# Mutations in a minibinder for a Glomeraceae BTB domain-containing protein

The target was a BTB domain-containing protein from Glomeraceae.

Target sequence: MSTITADQVCQSNLPSLPSASSAIAPSKPLIENIPTPYIVAKLHEMGSTYFQDKYTAYAELRVDGIDKSFWVHKEYLELQSIFFNKLFVQVGQGDIILIPIPSPSTFEPILEYLYTGNDEKLYDLLNLDNYYDFWQNIDYLGLGNDIRAIVFAFIQNEVEKQ

Starting binder, the initial template: MSFKEGLKFFKKLLKEVKKIKKKEPNVRIIIFDLAKIKDGDKYFLALVVNKDGSLELKIIKLN

Co-folded model of the target and the binder:
């Protein structure tokens, strides 16, 4: 059984940065913003209510290779996906959107994750036949580190352990 | 080939657009192609089918 080694994996030294001491430059007041992770966490708390809810959806999404419509909400997608962030600049309320995806079979579970943030449900869907398909879609959609970590954990636990 | 694959995808999309427009004649439809990489830039193409049937082609950079 291979175990996690005690490898020193982090070779990056902390850089010594030159001081940002443009000391007299006038500082602008910071604009108070709600951090994106906090917003996403609040969205996830409500996500099961909104997932596939036609009445509240911003647009209808159709994916090549999937015979069902997805009723999507701009706020849930644009904050968690570079692809959807750029897409929703072009998309108006009530539009029908047709997209391709690298691996259609793993799209819906990923979409649900964007609504609920349910790590355990997503992890339980991974297997030796599909984890790369999930990764391809995650990369294509430009998703964040939280979902990527789920696939990495599967690889460590189920692929490399073997 | 890329051209043959694009033609097949386009034909399929035209059928889907017609089907949608029969049910909702005044809907706006936006069709995206797979993202591409050129000279280190990542982008995708979008074809907009406006409510009046006019077409617009857009290039959308991802980075």
């Amino acid at each position: 059984m291979s175990t996690i080694t005690a490898d020193q994996v982090c070779q990056s030294n902390l850089p010594s940065l030159p001081s940002a001491s443009s000391a007299i430059a006038p500082s602008k007041p910071l604009i108070e913003n709600i951090p994106t992770p906090y917003i996403v966490a609040k969205l996830h708390e409500m996500g099961s209510t909104y997932f596939q809810d036609k009445y509240t959806a911003y647009a209808e999404l159709r994916v090549d290779g999937i015979d069902k419509s997805f009723w999507v909400h701009k706020e849930y997608l644009e904050l968690q996906s570079i692809f959807f962030n750029k897409l929703f600049v072009q998309v108006g309320q009530g539009d029908i959107i047709l997209i391709p995806i690298p691996s259609p079979s793993t799209f819906e579970p990923i979409l649900e994750y964007l609504y609920t943030g349910n790590d355990e449900k997503l992890y339980d869907l991974l297997n030796l036949d599909n984890y790369y398909d999930f990764w391809q879609n995650i990369d294509y959609l430009g998703l964040g580190n939280d979902i990527r970590a789920i696939v990495f954990a599967f690889i460590q636990n189920e692929v490399e352990k073997q | 080939m890329s051209f043959k694959e694009g033609l097949k995808f386009f034909k399929k999309l035209l059928k889907e657009v017609k089907k949608i427009k029969k049910k909702e004649p005044n809907v706006r439809i936006i069709i995206f192609d797979l993202a591409k990489i050129k000279d280190g830039d990542k982008y995708f193409l979008a074809l907009v089918v406006n409510k009046d049937g006019s077409l617009e082609l857009k290039i959308i950079k991802l980075n």

All structures and changes in binding described here were computed, not measured.

## Design 1: Ile29→Tyr

Ile29, on the binder's first strand, only grazed the target's Ile96 and Leu98. Replacing it with tyrosine was predicted to impair binding severely. The variant could not be placed reliably on the target, so there were no new contacts to inspect. A rigid aromatic ring may have fitted poorly where a compact aliphatic side chain had been.

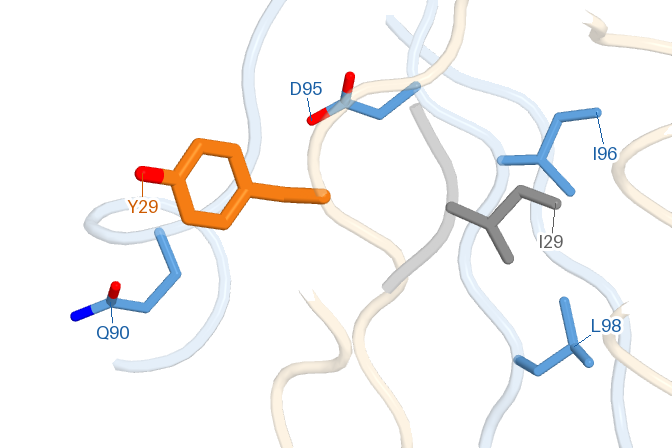
Ile29→Tyr overlaid on the template's pose, with the old side chain gray, the new one orange, and target residues Gln90, Asp95, Ile96 and Leu98 blue. Dashes in these pictures mark polar contacts in a single prediction; a bond that most other predictions lack is treated as absent in the text.

## Design 2: Ile30→Ser

The binder's Ile30 rested against target Val91, and its backbone hydrogen-bonded to those of target Ile96 and Leu98, pairing strand with strand. With serine here, the binder was expected to bind far less avidly than the template. No dependable model of the complex emerged. Serine is small and favors strands less than isoleucine, so both packing and pairing may have suffered.

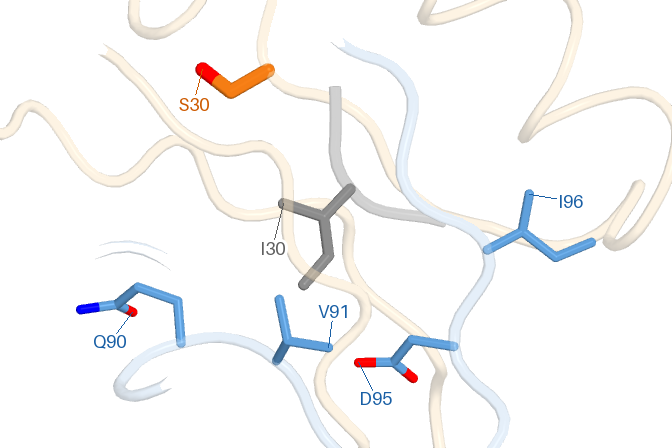
Ile30→Ser overlaid on the template's pose, with target Gln90, Val91, Asp95 and Ile96.

## Design 3: Phe32→Ala

Further along that strand, Phe32 contacted the target's Leu87 and Ile97 and shared a backbone hydrogen bond with its Leu98. What alanine produced was much tighter predicted binding, and this design became the template.

The backbone bond survived the loss of the ring's contacts. Binder Ile30 now reached target Asp95, binder Leu34 met target Phe83, and binder Lys58 traded its hydrogen bond to target Gln90 for packing. The ring had probably been too bulky to let the neighboring surfaces settle together.

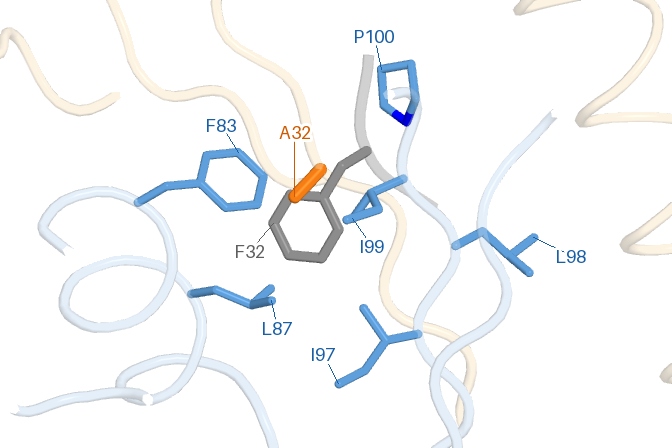
Phe32→Ala among target Phe83, Leu87, Ile97, Leu98, Ile99 and Pro100.

## Design 4: Ala32→Asn

The binder's new Ala32 held target Leu98 through the backbone alone. In simulations of the complex, the asparagine variant was predicted to bind far less favorably than the template, and its position on the target was uncertain. A likely difficulty was burying a polar amide in a cramped, greasy space with few hydrogen-bond partners.

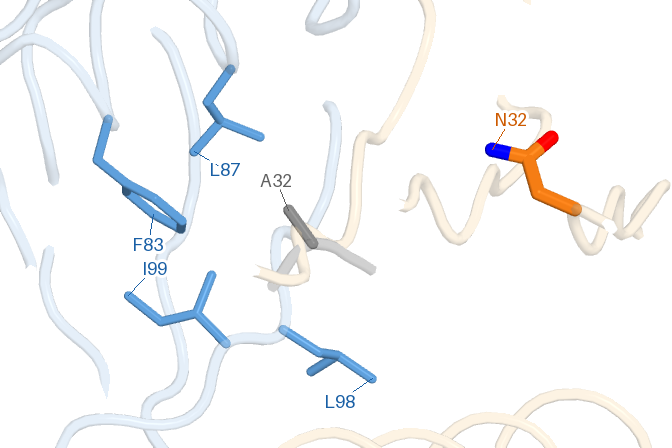
Ala32→Asn superposed on the template's pose, with target Phe83, Leu87, Leu98 and Ile99.

## Design 5: Phe44→Pro

Phe44, on the binder's second strand, lay against the target's helical residues Phe83, Lys86 and Leu87. Versus the template, the proline variant was expected to be a much weaker binder. Proline kept the first two contacts but lost Leu87, which binder Ala32 and Ile60 picked up. Proline lacks an amide hydrogen and restricts the backbone, so it plausibly distorted the binder's sheet.

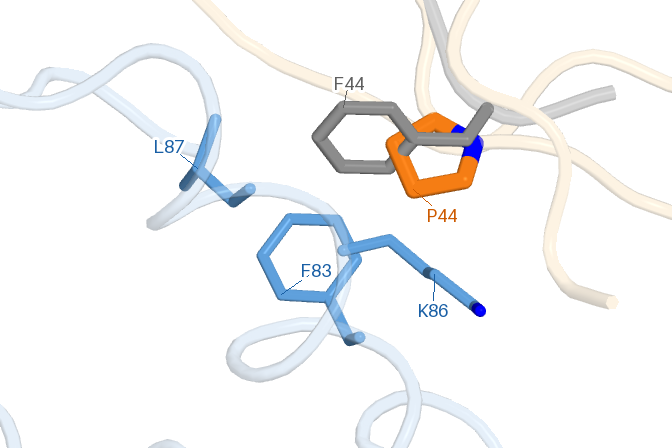
Phe44→Pro beside target Phe83, Lys86 and Leu87.

## Design 6: Ala32→Gly

This mutation removed the methyl group from binder Ala32, the backbone partner of target Leu98. The binder with glycine underperformed the template in the prediction. The hydrogen bond remained, so the contacts offered no explanation. Glycine's flexibility may have made the strand costlier to hold in its paired conformation.

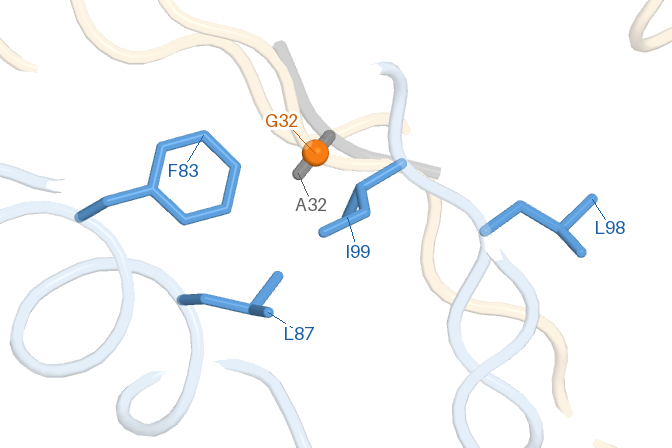
Ala32→Gly with target Phe83, Leu87, Leu98 and Ile99.

## Design 7: Phe44→Tyr

Here a hydroxyl was added to the binder ring that touched target Phe83, Lys86 and Leu87. The mutation was predicted to impair binding. Tyrosine retained those partners, and binder Ala32 gained a contact with target Phe83, so no lost interaction accounted for the result. Perhaps the hydroxyl gave up some water without finding a hydrogen bond in return.

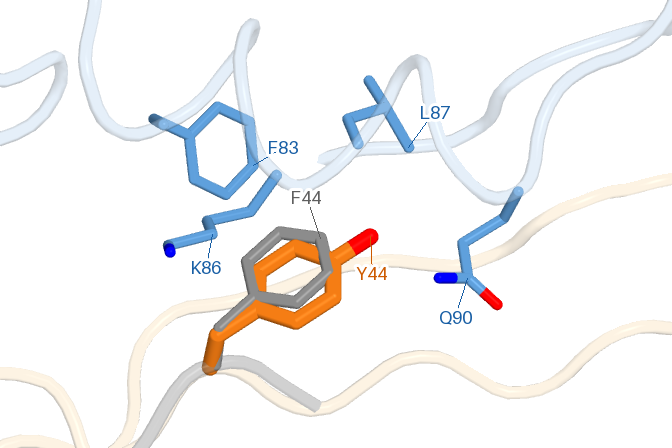
Phe44→Tyr beside target Phe83, Lys86, Leu87 and Gln90.

## Design 8: Asp33→Ala and Ile37→Asp

On the binder's first strand, Asp33 touched target Pro100 and hydrogen-bonded to target Tyr140, while Ile37 had no lasting contact with the target. The binder with both mutations was expected to bind more avidly than the template, and it took over that role.

Ala33 stayed against Pro100 without the hydrogen bond, and Asp37 found no steady partner. Removing a charge beside the nonpolar proline may have lowered the cost of shedding water, but neither mutation was tested alone, so neither could be credited.

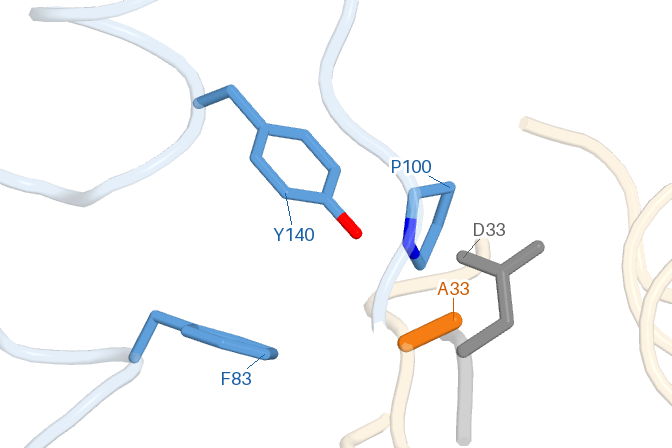
Asp33→Ala with target Phe83, Pro100 and Tyr140.

## Design 9: Met1→Tyr and Leu62→Trp

At opposite ends of the binder chain, Met1 touched target Pro100 and Leu62 touched target Lys86. Together the two aromatic replacements produced weaker predicted binding.

Tyr1 lay against target Tyr140 instead, while Trp62 met target Ile82 and Phe83 and made a backbone hydrogen bond to Lys86. Binder Leu34 lost its hold on Phe83. The larger rings may have disturbed existing packing, though their effects could not be separated.

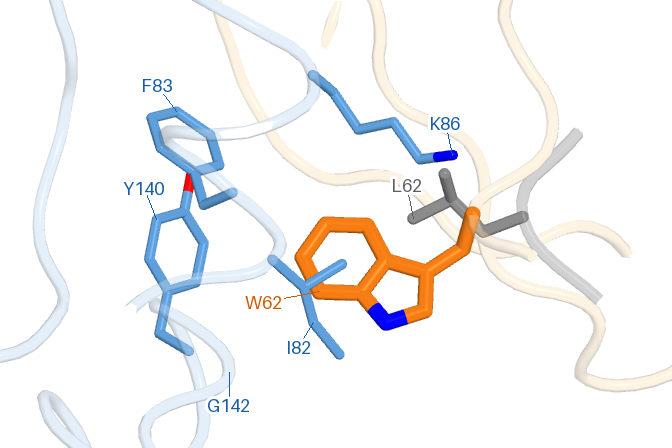
Leu62→Trp with target Ile82, Phe83, Lys86, Tyr140 and Gly142.

## Design 10: Ile29→Trp

In the current template, Ile29 sat against target Leu98. In simulations, the tryptophan variant was predicted to bind less favorably. The indole spread across target Arg62, Ile96 and Leu98, but the binder's Ile20 lost Arg62 and Ile96, and its Phe9 lost target Ile99.

The ring seemed to gain its contacts at the expense of the binder's helix, which carried those two residues. Size was not the whole explanation, since the smaller tyrosine had cost more, albeit in an earlier template.

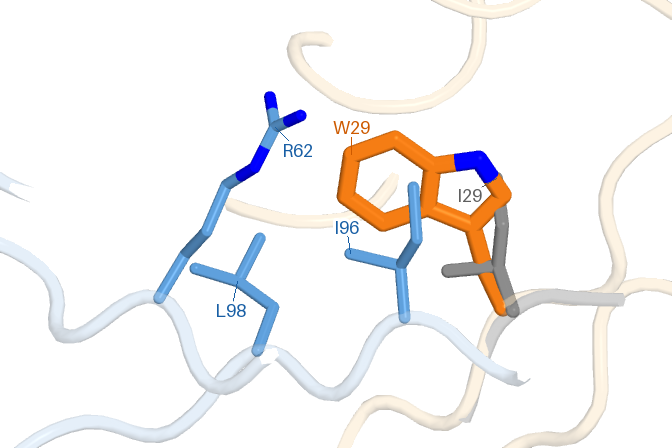
Ile29→Trp with target Arg62, Ile96 and Leu98.

## Design 11: Leu34→Asn

Leu34, on the binder's first strand, contacted target Phe83 and Tyr140, and its backbone hydrogen-bonded to the latter. Versus the template, the asparagine variant was expected to be about as good a binder, and it was not adopted. Asn34 kept these interactions and added a hydrogen bond to the backbone of Tyr140. That bond may only have repaid the cost of desolvating the amide.

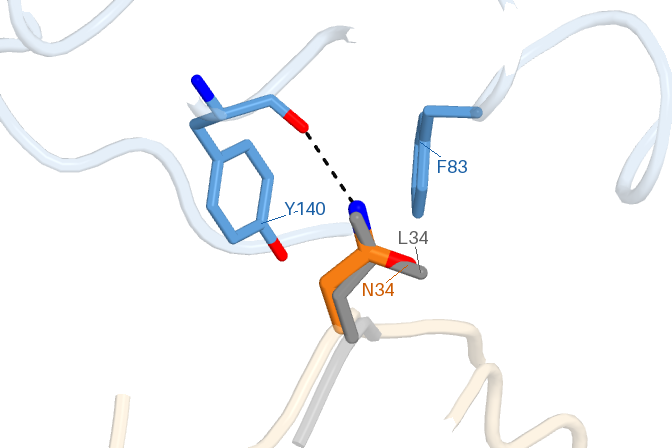
Leu34→Asn beside target Phe83 and Tyr140.

## Design 12: Glu24→Trp

Glu24, in a binder loop, made only glancing contact with target Ile96. The binder with tryptophan roughly matched the template in predicted binding, and the template stood. Even this large ring merely brushed target Arg62 and Ile96, suggesting that the position was too peripheral to contribute much.

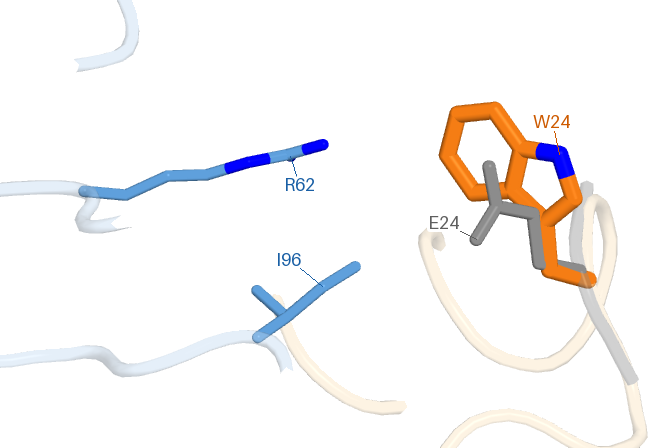
Glu24→Trp near target Arg62 and Ile96, with the template overlaid on the new pose.

## Design 13: Ile30→Glu and Phe44→Lys

Binder Ile30 touched target Val91 and Asp95, while binder Phe44 covered target Phe83, Lys86 and Leu87. Putting charges at both positions was predicted to impair binding.

Glu30 preserved the strand pairing and lay against Leu87 and Val91, whereas Lys44 retained only Leu87. Binder Arg28 also lost its hydrogen bond to the backbone of target Gln90. Repulsion between Glu30 and Asp95, or between Lys44 and Lys86, could have contributed, but the pair did not reveal which mutation mattered.

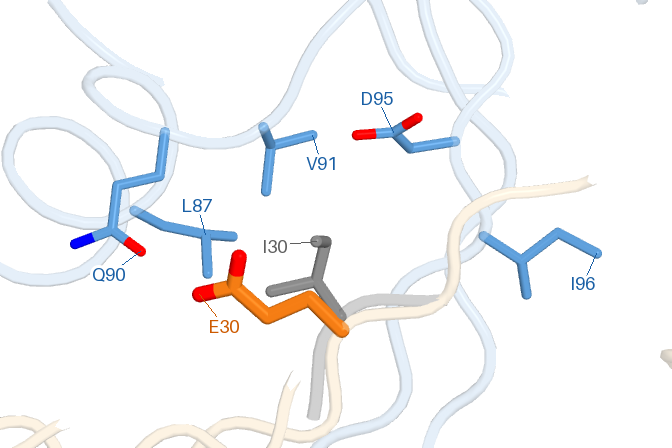
Ile30→Glu among target Leu87, Gln90, Val91, Asp95 and Ile96.

## Design 14: Leu13→Gln

From the binder's helix, Leu13 leaned on target Leu98. With glutamine there, the binder was expected to bind more avidly than the template, and the mutation was carried forward. Gln13 touched the same residue, leaving the gain unexplained by contacts. Glutamine might suit a partly exposed site, with its methylenes against the leucine and its amide in water.

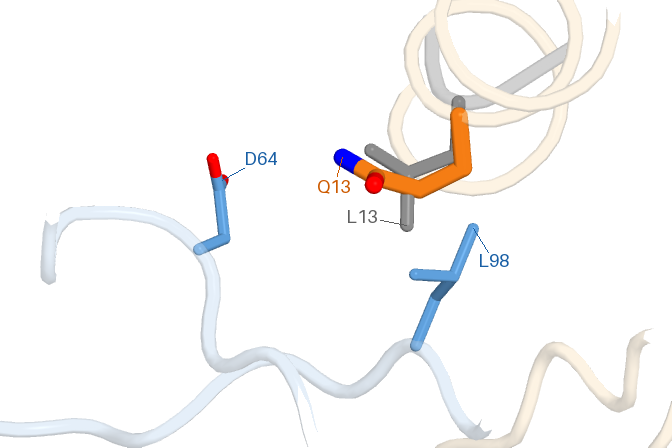
Leu13→Gln with target Asp64 and Leu98.

## Design 15: Ile30→Leu

Binder Ile30, still against target Val91 and Asp95, was exchanged for its isomer. The result was essentially unaltered predicted binding, so isoleucine stayed. Leu30 kept the backbone bonds and Val91, and traded Asp95 for target Leu87 and Gln90. Set beside serine, this suggested that nonpolar bulk mattered more here than the exact branching.

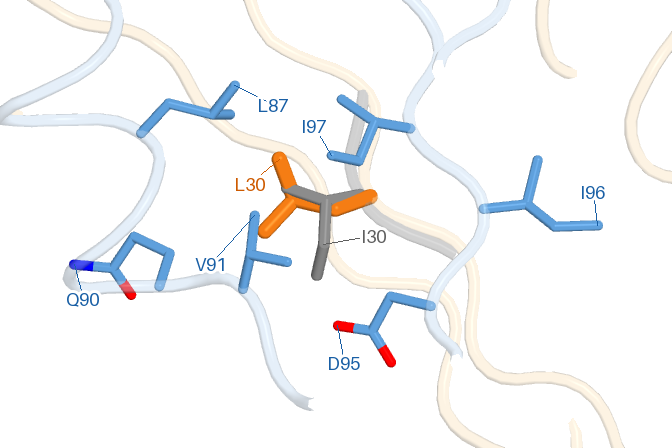
Ile30→Leu among target Leu87, Gln90, Val91, Asp95, Ile96 and Ile97.

## Design 16: Phe44→Glu

An acidic side chain replaced the binder ring facing target Phe83, Lys86 and Leu87. In the modelled complex, this variant was predicted to bind about as favorably as the template, which was retained.

Glu44 kept those contacts and hydrogen-bonded to the backbone of Leu87. Binder Ala32 also reached Leu87, while binder Gln13 lost target Leu98. An aromatic ring was apparently dispensable, perhaps because the new bond and the nearby positive charge of Lys86 made up for the smaller nonpolar surface.

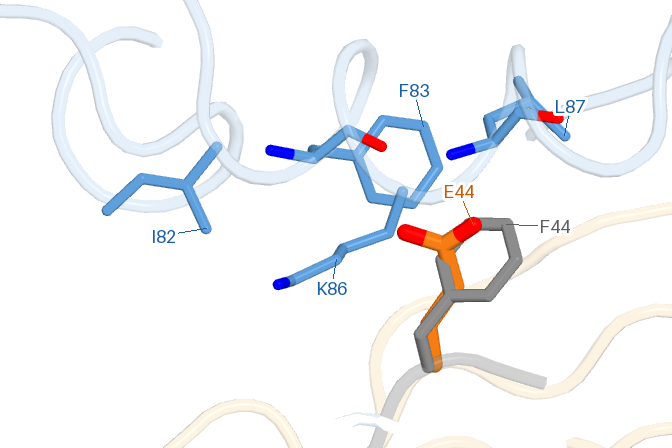
Phe44→Glu near target Ile82, Phe83, Lys86 and Leu87, with the template overlaid on the new pose.

## Design 17: Lys12→Tyr and Leu62→Gln

Lys12, on the binder's helix, formed a salt bridge with target Asp64, and binder Leu62 rested on target Lys86. The double variant was expected to be about as good a binder as the template, and it did not replace it.

Tyr12 scarcely reached Asp64, while Gln62 touched target Ile82 as well as Lys86. A salt bridge appeared between binder Glu16 and target Arg62, and binder Ile30 lost target Asp95. Gains and losses may have cancelled.

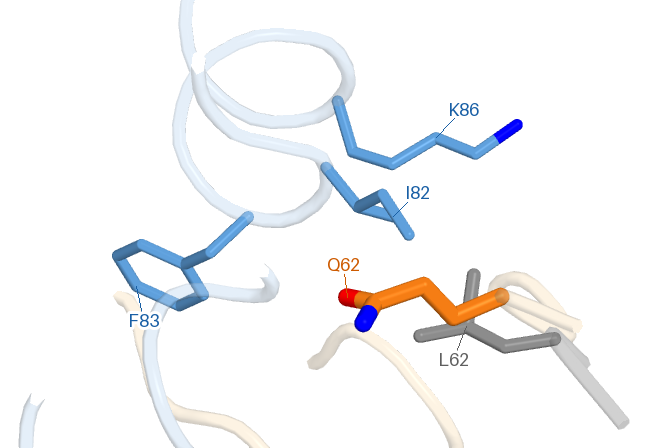
Leu62→Gln beside target Ile82, Phe83 and Lys86.

## The resulting binder and what the target favored

The best design was design 14, which carried Leu13→Gln, Phe32→Ala, Asp33→Ala and Ile37→Asp. It was predicted to bind far better than the starting binder, with a confidently modelled interface.

Its sequence: MSFKEGLKFFKKQLKEVKKIKKKEPNVRIIIAALAKDKDGDKYFLALVVNKDGSLELKIIKLN

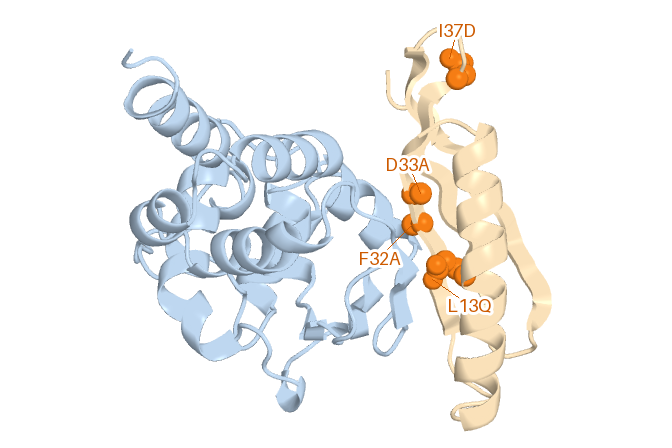
The whole final complex, with the target pale blue, the binder pale orange, and the side chains that differ from the start as orange spheres.

The predictions favored a binder strand paired with the target's Ile96 and Leu98 through the backbones of binder residues 28, 30 and 32. Along it, Arg28 formed a salt bridge with target Asp95, and Leu34 reached target Phe83 and Tyr140. The clearest preference was for alanine at 32, ahead of a bulky ring, a polar amide or glycine. Position 29 favored isoleucine over aromatics, position 30 did well with isoleucine or leucine and badly with serine, and position 34 accepted leucine or asparagine. Ala33 and Asp37 were favored as a pair.

The binder's helix covered the target's strands through Phe9, Ile20 and position 13, where glutamine was preferred to leucine. Against the target's helical Phe83, Lys86 and Leu87, binder position 44 accepted phenylalanine or glutamate, but tyrosine and especially proline were disfavored. The predictions also argued against combining Glu30 with Lys44, or Tyr1 with Trp62, in the binder. No design that introduced an aromatic residue improved predicted binding, and the largest gain came from removing one.